Designing a minibinder for an HPt domain-containing protein

Target, from Pseudovibrio exalbescens: MIWKKNHFTALLDLLLTGLCDCIRDYFLSAVILDLPHLERVTFEDRSLQREVLTLFCTQLGAHLVRLGVGVDDDELLELLHTIKGAARGVGAVALAECVADEESRCRAGQSCRMERVSSVAVQTQQAIEHRLAALS

Starting binder, 69 residues: SEEEEDEEEMRDMRRFARIFRRQVRAHEGSLTAEKIARLKSVLRSFAEGEEEEIDPARLMSAILAVLNQ

Computed backbone of the complex, before any changes:
Amino acid sequence: MIWKKNHFTALLDLLLTGLCDCIRDYFLSAVILDLPHLERVTFEDRSLQREVLTLFCTQLGAHLVRLGVGVDDDELLELLHTIKGAARGVGAVALAECVADEESRCRAGQSCRMERVSSVAVQTQQAIEHRLAALS
Amino acid sequence: SEEEEDEEEMRDMRRFARIFRRQVRAHEGSLTAEKIARLKSVLRSFAEGEEEEIDPARLMSAILAVLNQ
């Protein structure tokens, strides 16, 4: 439908504010999900990006369940290595760094800080869910 | 009635705002300061133009042209 211009002036502020909010949210979340990297590895194909992110979130959820149940040290190292690789692949930078730190600690004979891994993983899932909503 | 048409117009504008936010988020990985400035210029030019009516389809096309550059 065609709009009256005087009504559009009121909408203009909403659109400009929304643009600023999107930019701010992107900048704050860049360490959690590297969108330029994600775009490159999915060849700027939004359908492929959706599929890759959906698969990553499903697999991450399964990995977190296994970590929460408890695994022996060899299985723990293998799982951390798997999560790290997948996270790097999609540009989940904060998760990859978090898991890499815990992997190093475990190899040095220290305990894995599972609460830290879980916290960063949840933030990563939330960032991906936001990205998937934007792609719909 | 005039009030019903204004309410329908406001709903259409809110729908447009949601679509706009979705498009910006979908392209945020490629946003530059230059693209942001051009996007703001497009929005302001439609508000400051001499035409008394705004076609939302023309506006969205101009927005997408900037986002896809």

The site includes a short target strand (I2 to K4), a leucine-rich helical stretch from K5 to Y26, and more distant residues such as L35, R46 and R131. Structures and binding effects here are a computer model's plausible guesses, not measurements.

Each round mutates the parent, the best binder so far. The first parent is the starting binder, which has no reliable placement on the target.

1. What do L39->Q and L43->A do in binder helix 2, where no contacts can yet be assigned? Prediction: binding is weaker, and the parent stays. Both mutations remove hydrophobic surface, but with neither binder reliably docked, contacts offer no explanation.

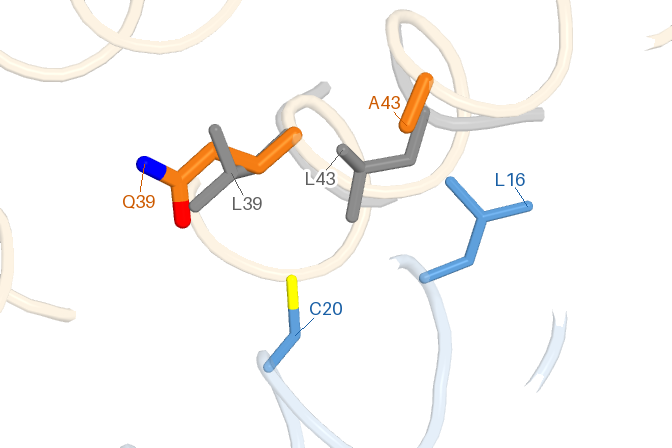
L43->A and L39->Q near target L16 and C20, with old side chains gray, new ones orange and target residues blue. In every panel, a dashed line is a polar contact in that particular model; only those that persist from model to model count as bonds in the text.

2. What about A26->E in helix 1 and I54->V in the binder's strand, also without known partners? Prediction: binding is essentially unchanged. Placement remains uncertain, and neither mutation is kept.

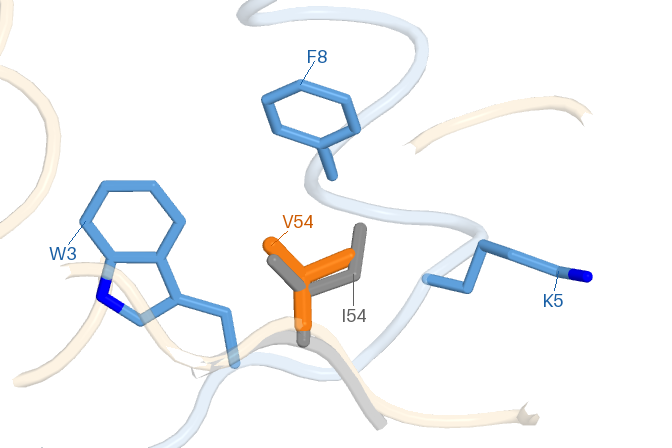
I54->V with target W3, K5 and F8.

3. How does the undocked parent respond to E9->I in helix 1, L43->V in helix 2 and E52->K in a loop? Prediction: binding weakens, so the parent stands. There is still no dependable structure to show why.

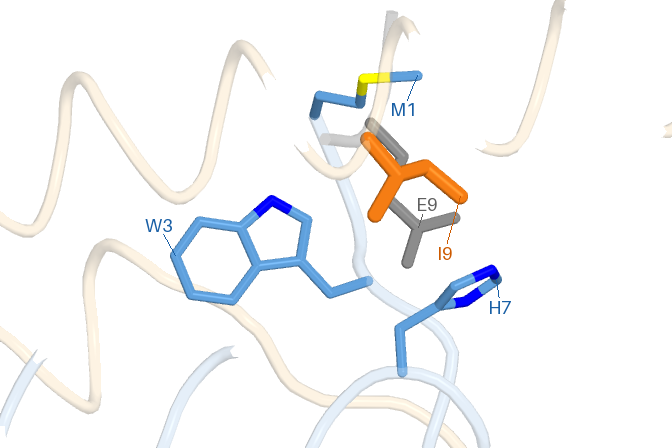
E9->I with target M1, W3 and H7.

4. What follows from H27->N at the end of helix 1 and G29->V in the next loop, neither with established contacts? Prediction: the modelled interface improves, giving a new, reliably docked parent. V29 rests against target L35, P36 and E39, while N27 grazes target R46. Valine plausibly supplies an anchor that glycine cannot, though the two mutations are not separated.

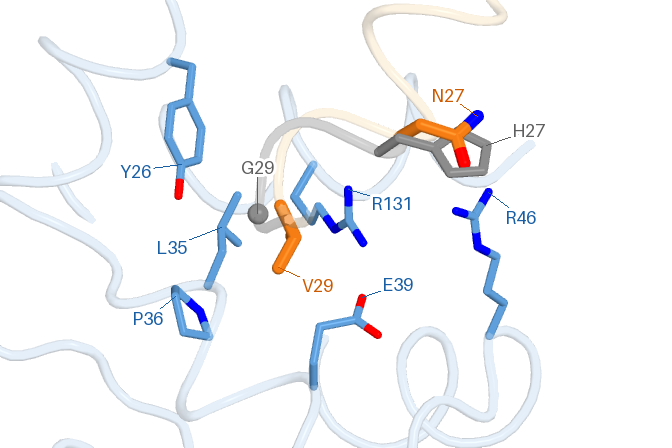
G29->V and H27->N with target L35, P36, E39 and R46.

5. In helix 1, R21 forms a salt bridge with target D21 and lies against target C22, while R22 brushes target S136. What do R21->Q and R22->D do? Prediction: binding is weaker, and both are dropped. Docking becomes uncertain, perhaps because positive charge is lost near the target's aspartate.

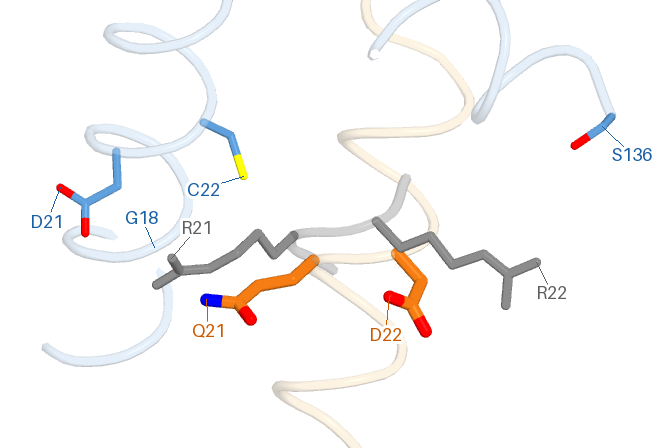
R21->Q and R22->D with target D21, C22 and S136.

6. Binder D6 pairs with target K4 and touches target H7, V29 covers the target's L35 patch, and G49 makes a backbone hydrogen bond to target K5. What of D6->G, V29->H and G49->K? Prediction: the modelled interface deteriorates, and the parent is retained. The variant has no clear placement; a lost salt bridge, a more polar anchor or a stiffer loop could each contribute.

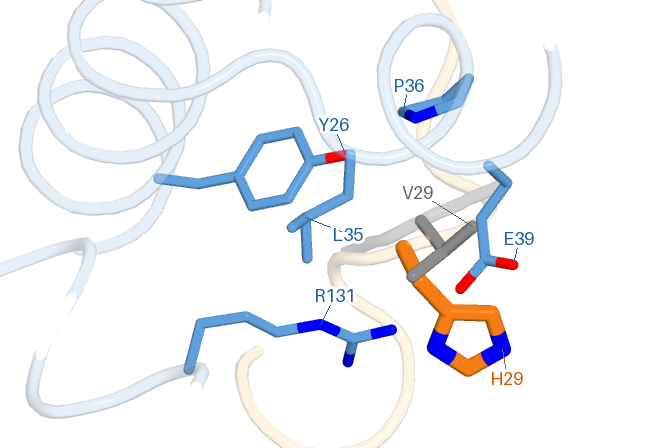
V29->H with target L35, P36 and E39.

7. F20 in helix 1 sits on target L15 and L19, and loop residue E51 just reaches target K5. What happens with F20->R and E51->A? Prediction: binding is much weaker, and the pair is discarded. Reliable docking disappears, probably because charged arginine suits two leucines poorly.

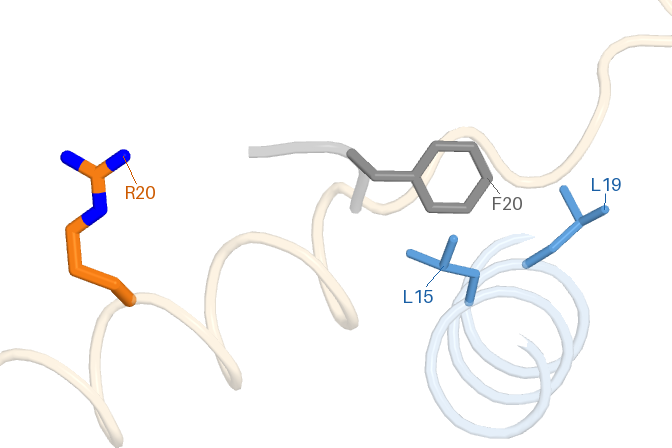
F20->R with target L15 and L19.

8. The backbone of binder A26 hydrogen-bonds to target R46, and P56 in helix 3 contacts target M1, I2 and W3. What do A26->R and P56->A bring? Prediction: binding is stronger, and both carry forward. R26 keeps the bond and lies along target R46 despite their like charges. A56 still touches target W3 and gains a backbone bond to target M1, although binder E9 loses contact with that methionine. Alanine has the backbone NH that proline lacks, which may explain the gain.

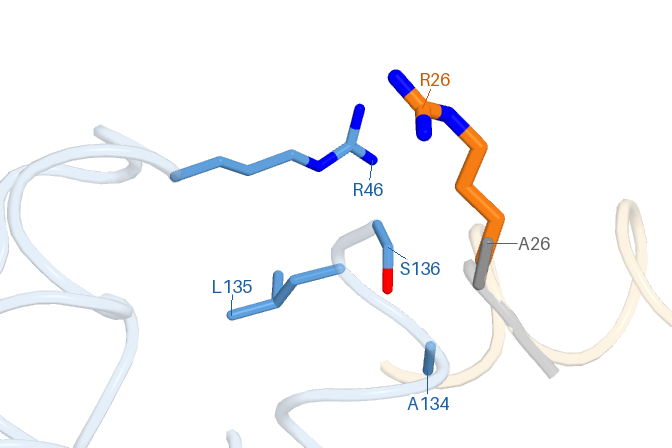
A26->R with target R46, A134, L135 and S136.

9. Binder L43 touches target L12, L15 and L16; A47 meets target K5 and F8; I54 pairs backbones with target W3 and also touches target K5 and F8. How do L43->F, A47->F and I54->V fare? Prediction: the modelled interface deteriorates sharply, leaving the parent in place. No trustworthy complex emerges, so the cause is unclear.

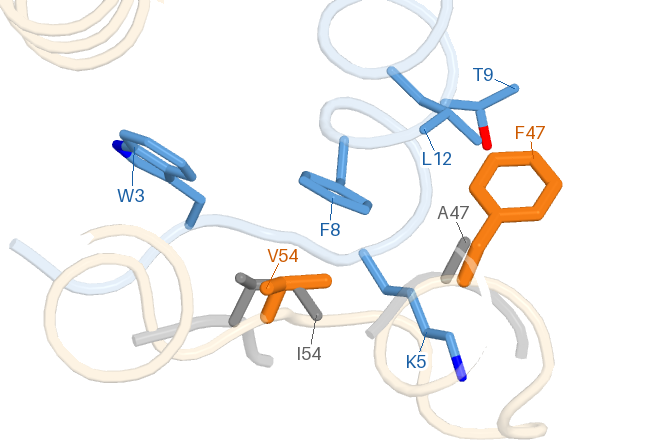
A47->F and I54->V with target W3, K5, F8 and L12.

10. Loop residue E28 touches target Y26 and L35 and forms a salt bridge with target R131. What if E28->I accompanies A47->F and I54->V? Prediction: binding strengthens, and this becomes the parent. I28 meets target I23 and Y26, F47 spreads over target W3, F8, L11, L12 and L15, and V54 keeps the strand pairing. Added hydrophobic burial seems to outweigh the lost salt bridge and several lost bonds to target K5.

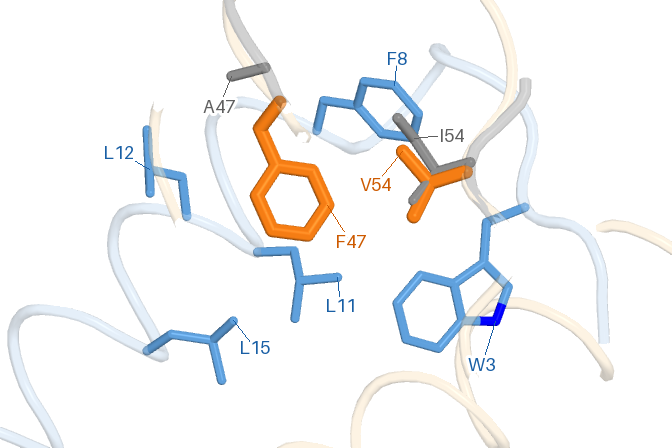
I54->V and A47->F with target W3, F8, L11, L12 and L15.

11. Binder V24 rests on target L19 and C22, K40 on target L16 and L19, and A56 beside target M1 and W3. What comes of V24->D, K40->R and A56->V? Prediction: binding is far weaker, and none is kept. Placement becomes unreliable, and burying aspartate against nonpolar residues is a likely cost.

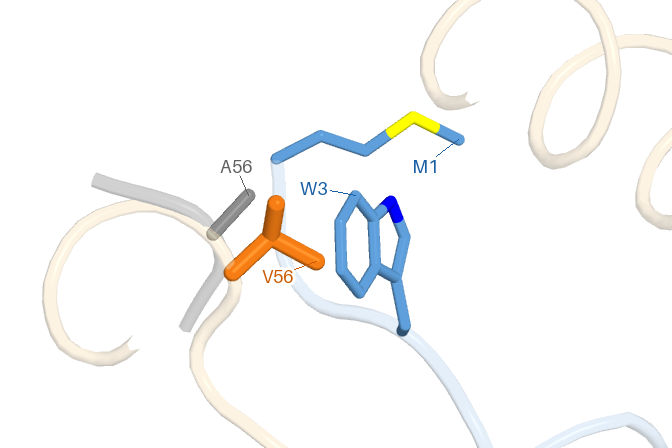
A56->V with target M1 and W3.

12. Binder E9 touches target M1, W3 and K4, bonding to the lysine's backbone; V54 and A56 hold the target's strand and its M1. What do E9->K, V54->L and A56->M change? Prediction: the modelled interface deteriorates, so the parent continues. L54 and M56 preserve their backbone bonds, but L54 no longer packs against target W3, and K9 retains only a bond to the backbone of target I2. Looser packing around the tryptophan may be responsible.

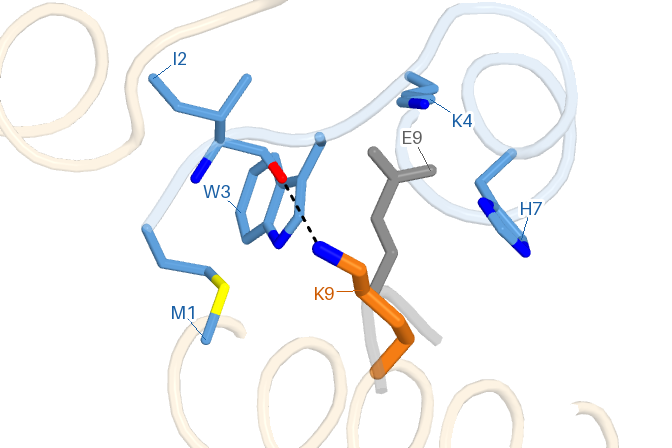
E9->K with target M1, I2, W3, K4 and H7.

13. Binder E52 shares a backbone bond with target K5, and E9 and V24 sit as before. What about E9->A, V24->D and E52->D? Prediction: binding weakens greatly, and the set is rejected. Docking is again uncertain. V24->D recurs from round 11, making it a suspect, though it is never tested alone.

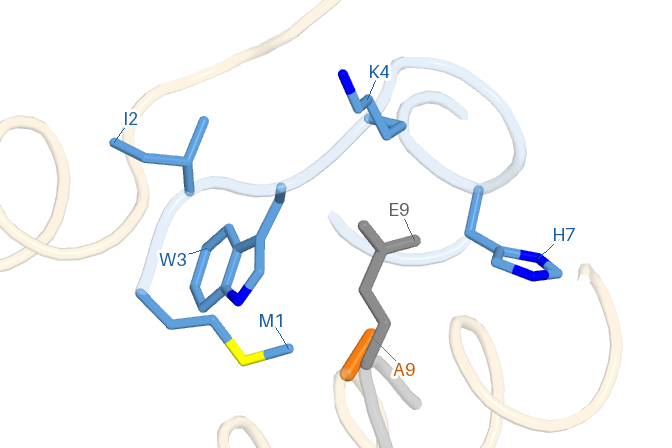
E9->A with target M1, W3, K4 and H7.

14. With binder F20 on target L15 and L19, and V54 on target W3 and F8, what do F20->M and V54->L do? Prediction: the modelled interface deteriorates badly; the parent is unchanged. The variant cannot be placed reliably. Since L54 still docks in round 12, the flat ring at position 20 may matter beyond mere hydrophobicity.

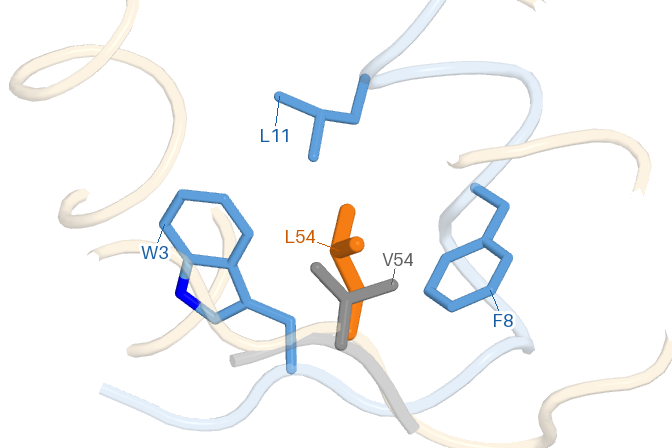
V54->L with target W3, F8 and L11.

15. Binder M13 contacts target W3, H7 and L11, R21 lies on target G18 and C22, and E51 skims target K5 and F8. What results from M13->F, R21->K and E51->N? Prediction: binding holds about level, and the parent stays. F13 trades target H7 for L14 and L15, while K21 and N51 repeat the old contacts. These positions appear to tolerate related side chains.

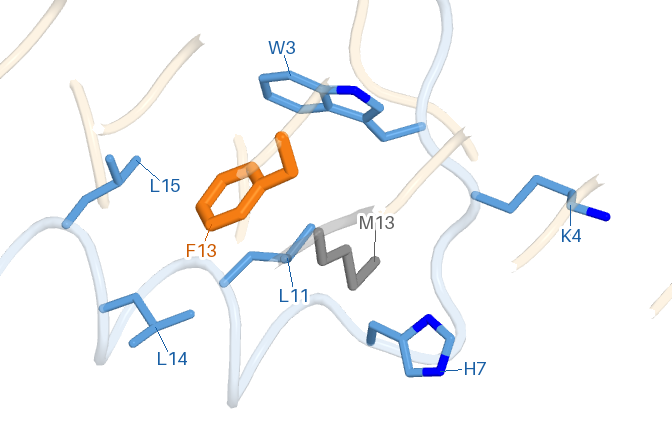
M13->F with target W3, H7, L11, L14 and L15.

16. Loop residue I28 sits against target I23 and Y26, and L59 in helix 3 grazes target W3. What happens on swapping isomers, I28->L and L59->I? Prediction: binding is much weaker, and neither survives. Dependable docking is lost. Branching may matter, but the contacts do not explain so large an effect.

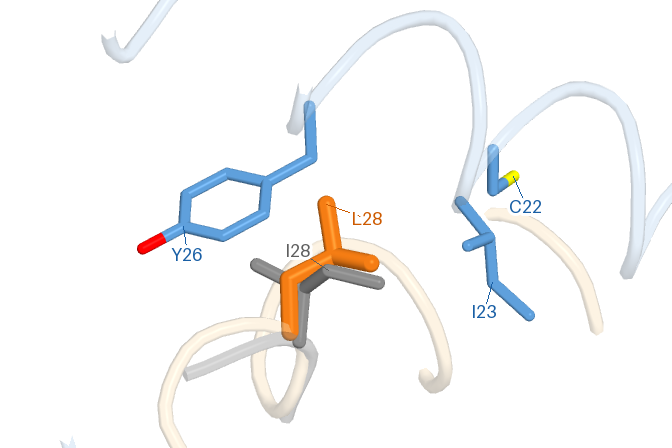
I28->L with target C22, I23 and Y26.

17. Binder D6 hydrogen-bonds to target H7, K40 lies over target L16 and L19, and L43 touches target L15. What do D6->E, K40->I and L43->F do? Prediction: the modelled interface improves greatly, and all three are kept. E6 adds packing to its bond with target H7, I40 only brushes target L16, and F43 covers target L12, L15 and L16. Fuller coverage of the leucines and one less charge beside them probably help. L43->F is also part of round 9's much weaker variant, so its value seems to depend on its neighbours.

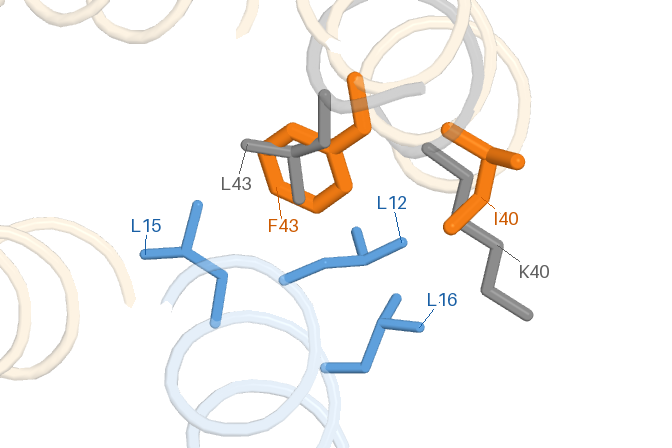
L43->F and K40->I with target L12, L15 and L16.

The best design comes from round 17, with a confidently modelled interface and far stronger predicted binding than the start: SEEEEEEEEMRDMRRFARIFRRQVRRNIVSLTAEKIARLISVFRSFFEGEEEEVDAARLMSAILAVLNQ

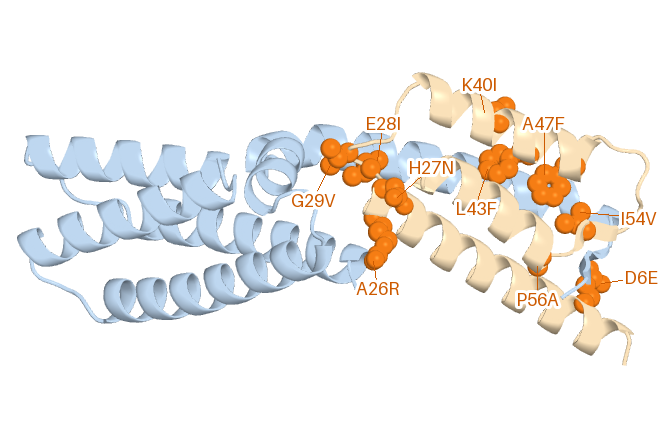
The whole final complex, with the target pale blue, the binder pale orange and side chains that differ from the start as orange spheres.

What does this target want? The predictions favor hydrophobic cover for its F8 and leucine-rich face: phenylalanines at binder positions 16, 20, 43 and 47, supported by M13 and V24. Binder I28 and V29 extend that cover to target Y26, L35 and P36. At the target's strand, the predictions favor backbone pairing through binder E52, V54 and A56, with compact side chains at the last two. Polar residues suit the edges: binder E6 and E9 by target H7, and R26 and N27 by target R46.

The predictions argue against charge at binder positions 20 and 24, proline at 56, and assuming that similar hydrophobic residues are interchangeable. Because the mutations come in groups, each single-position preference remains an inference.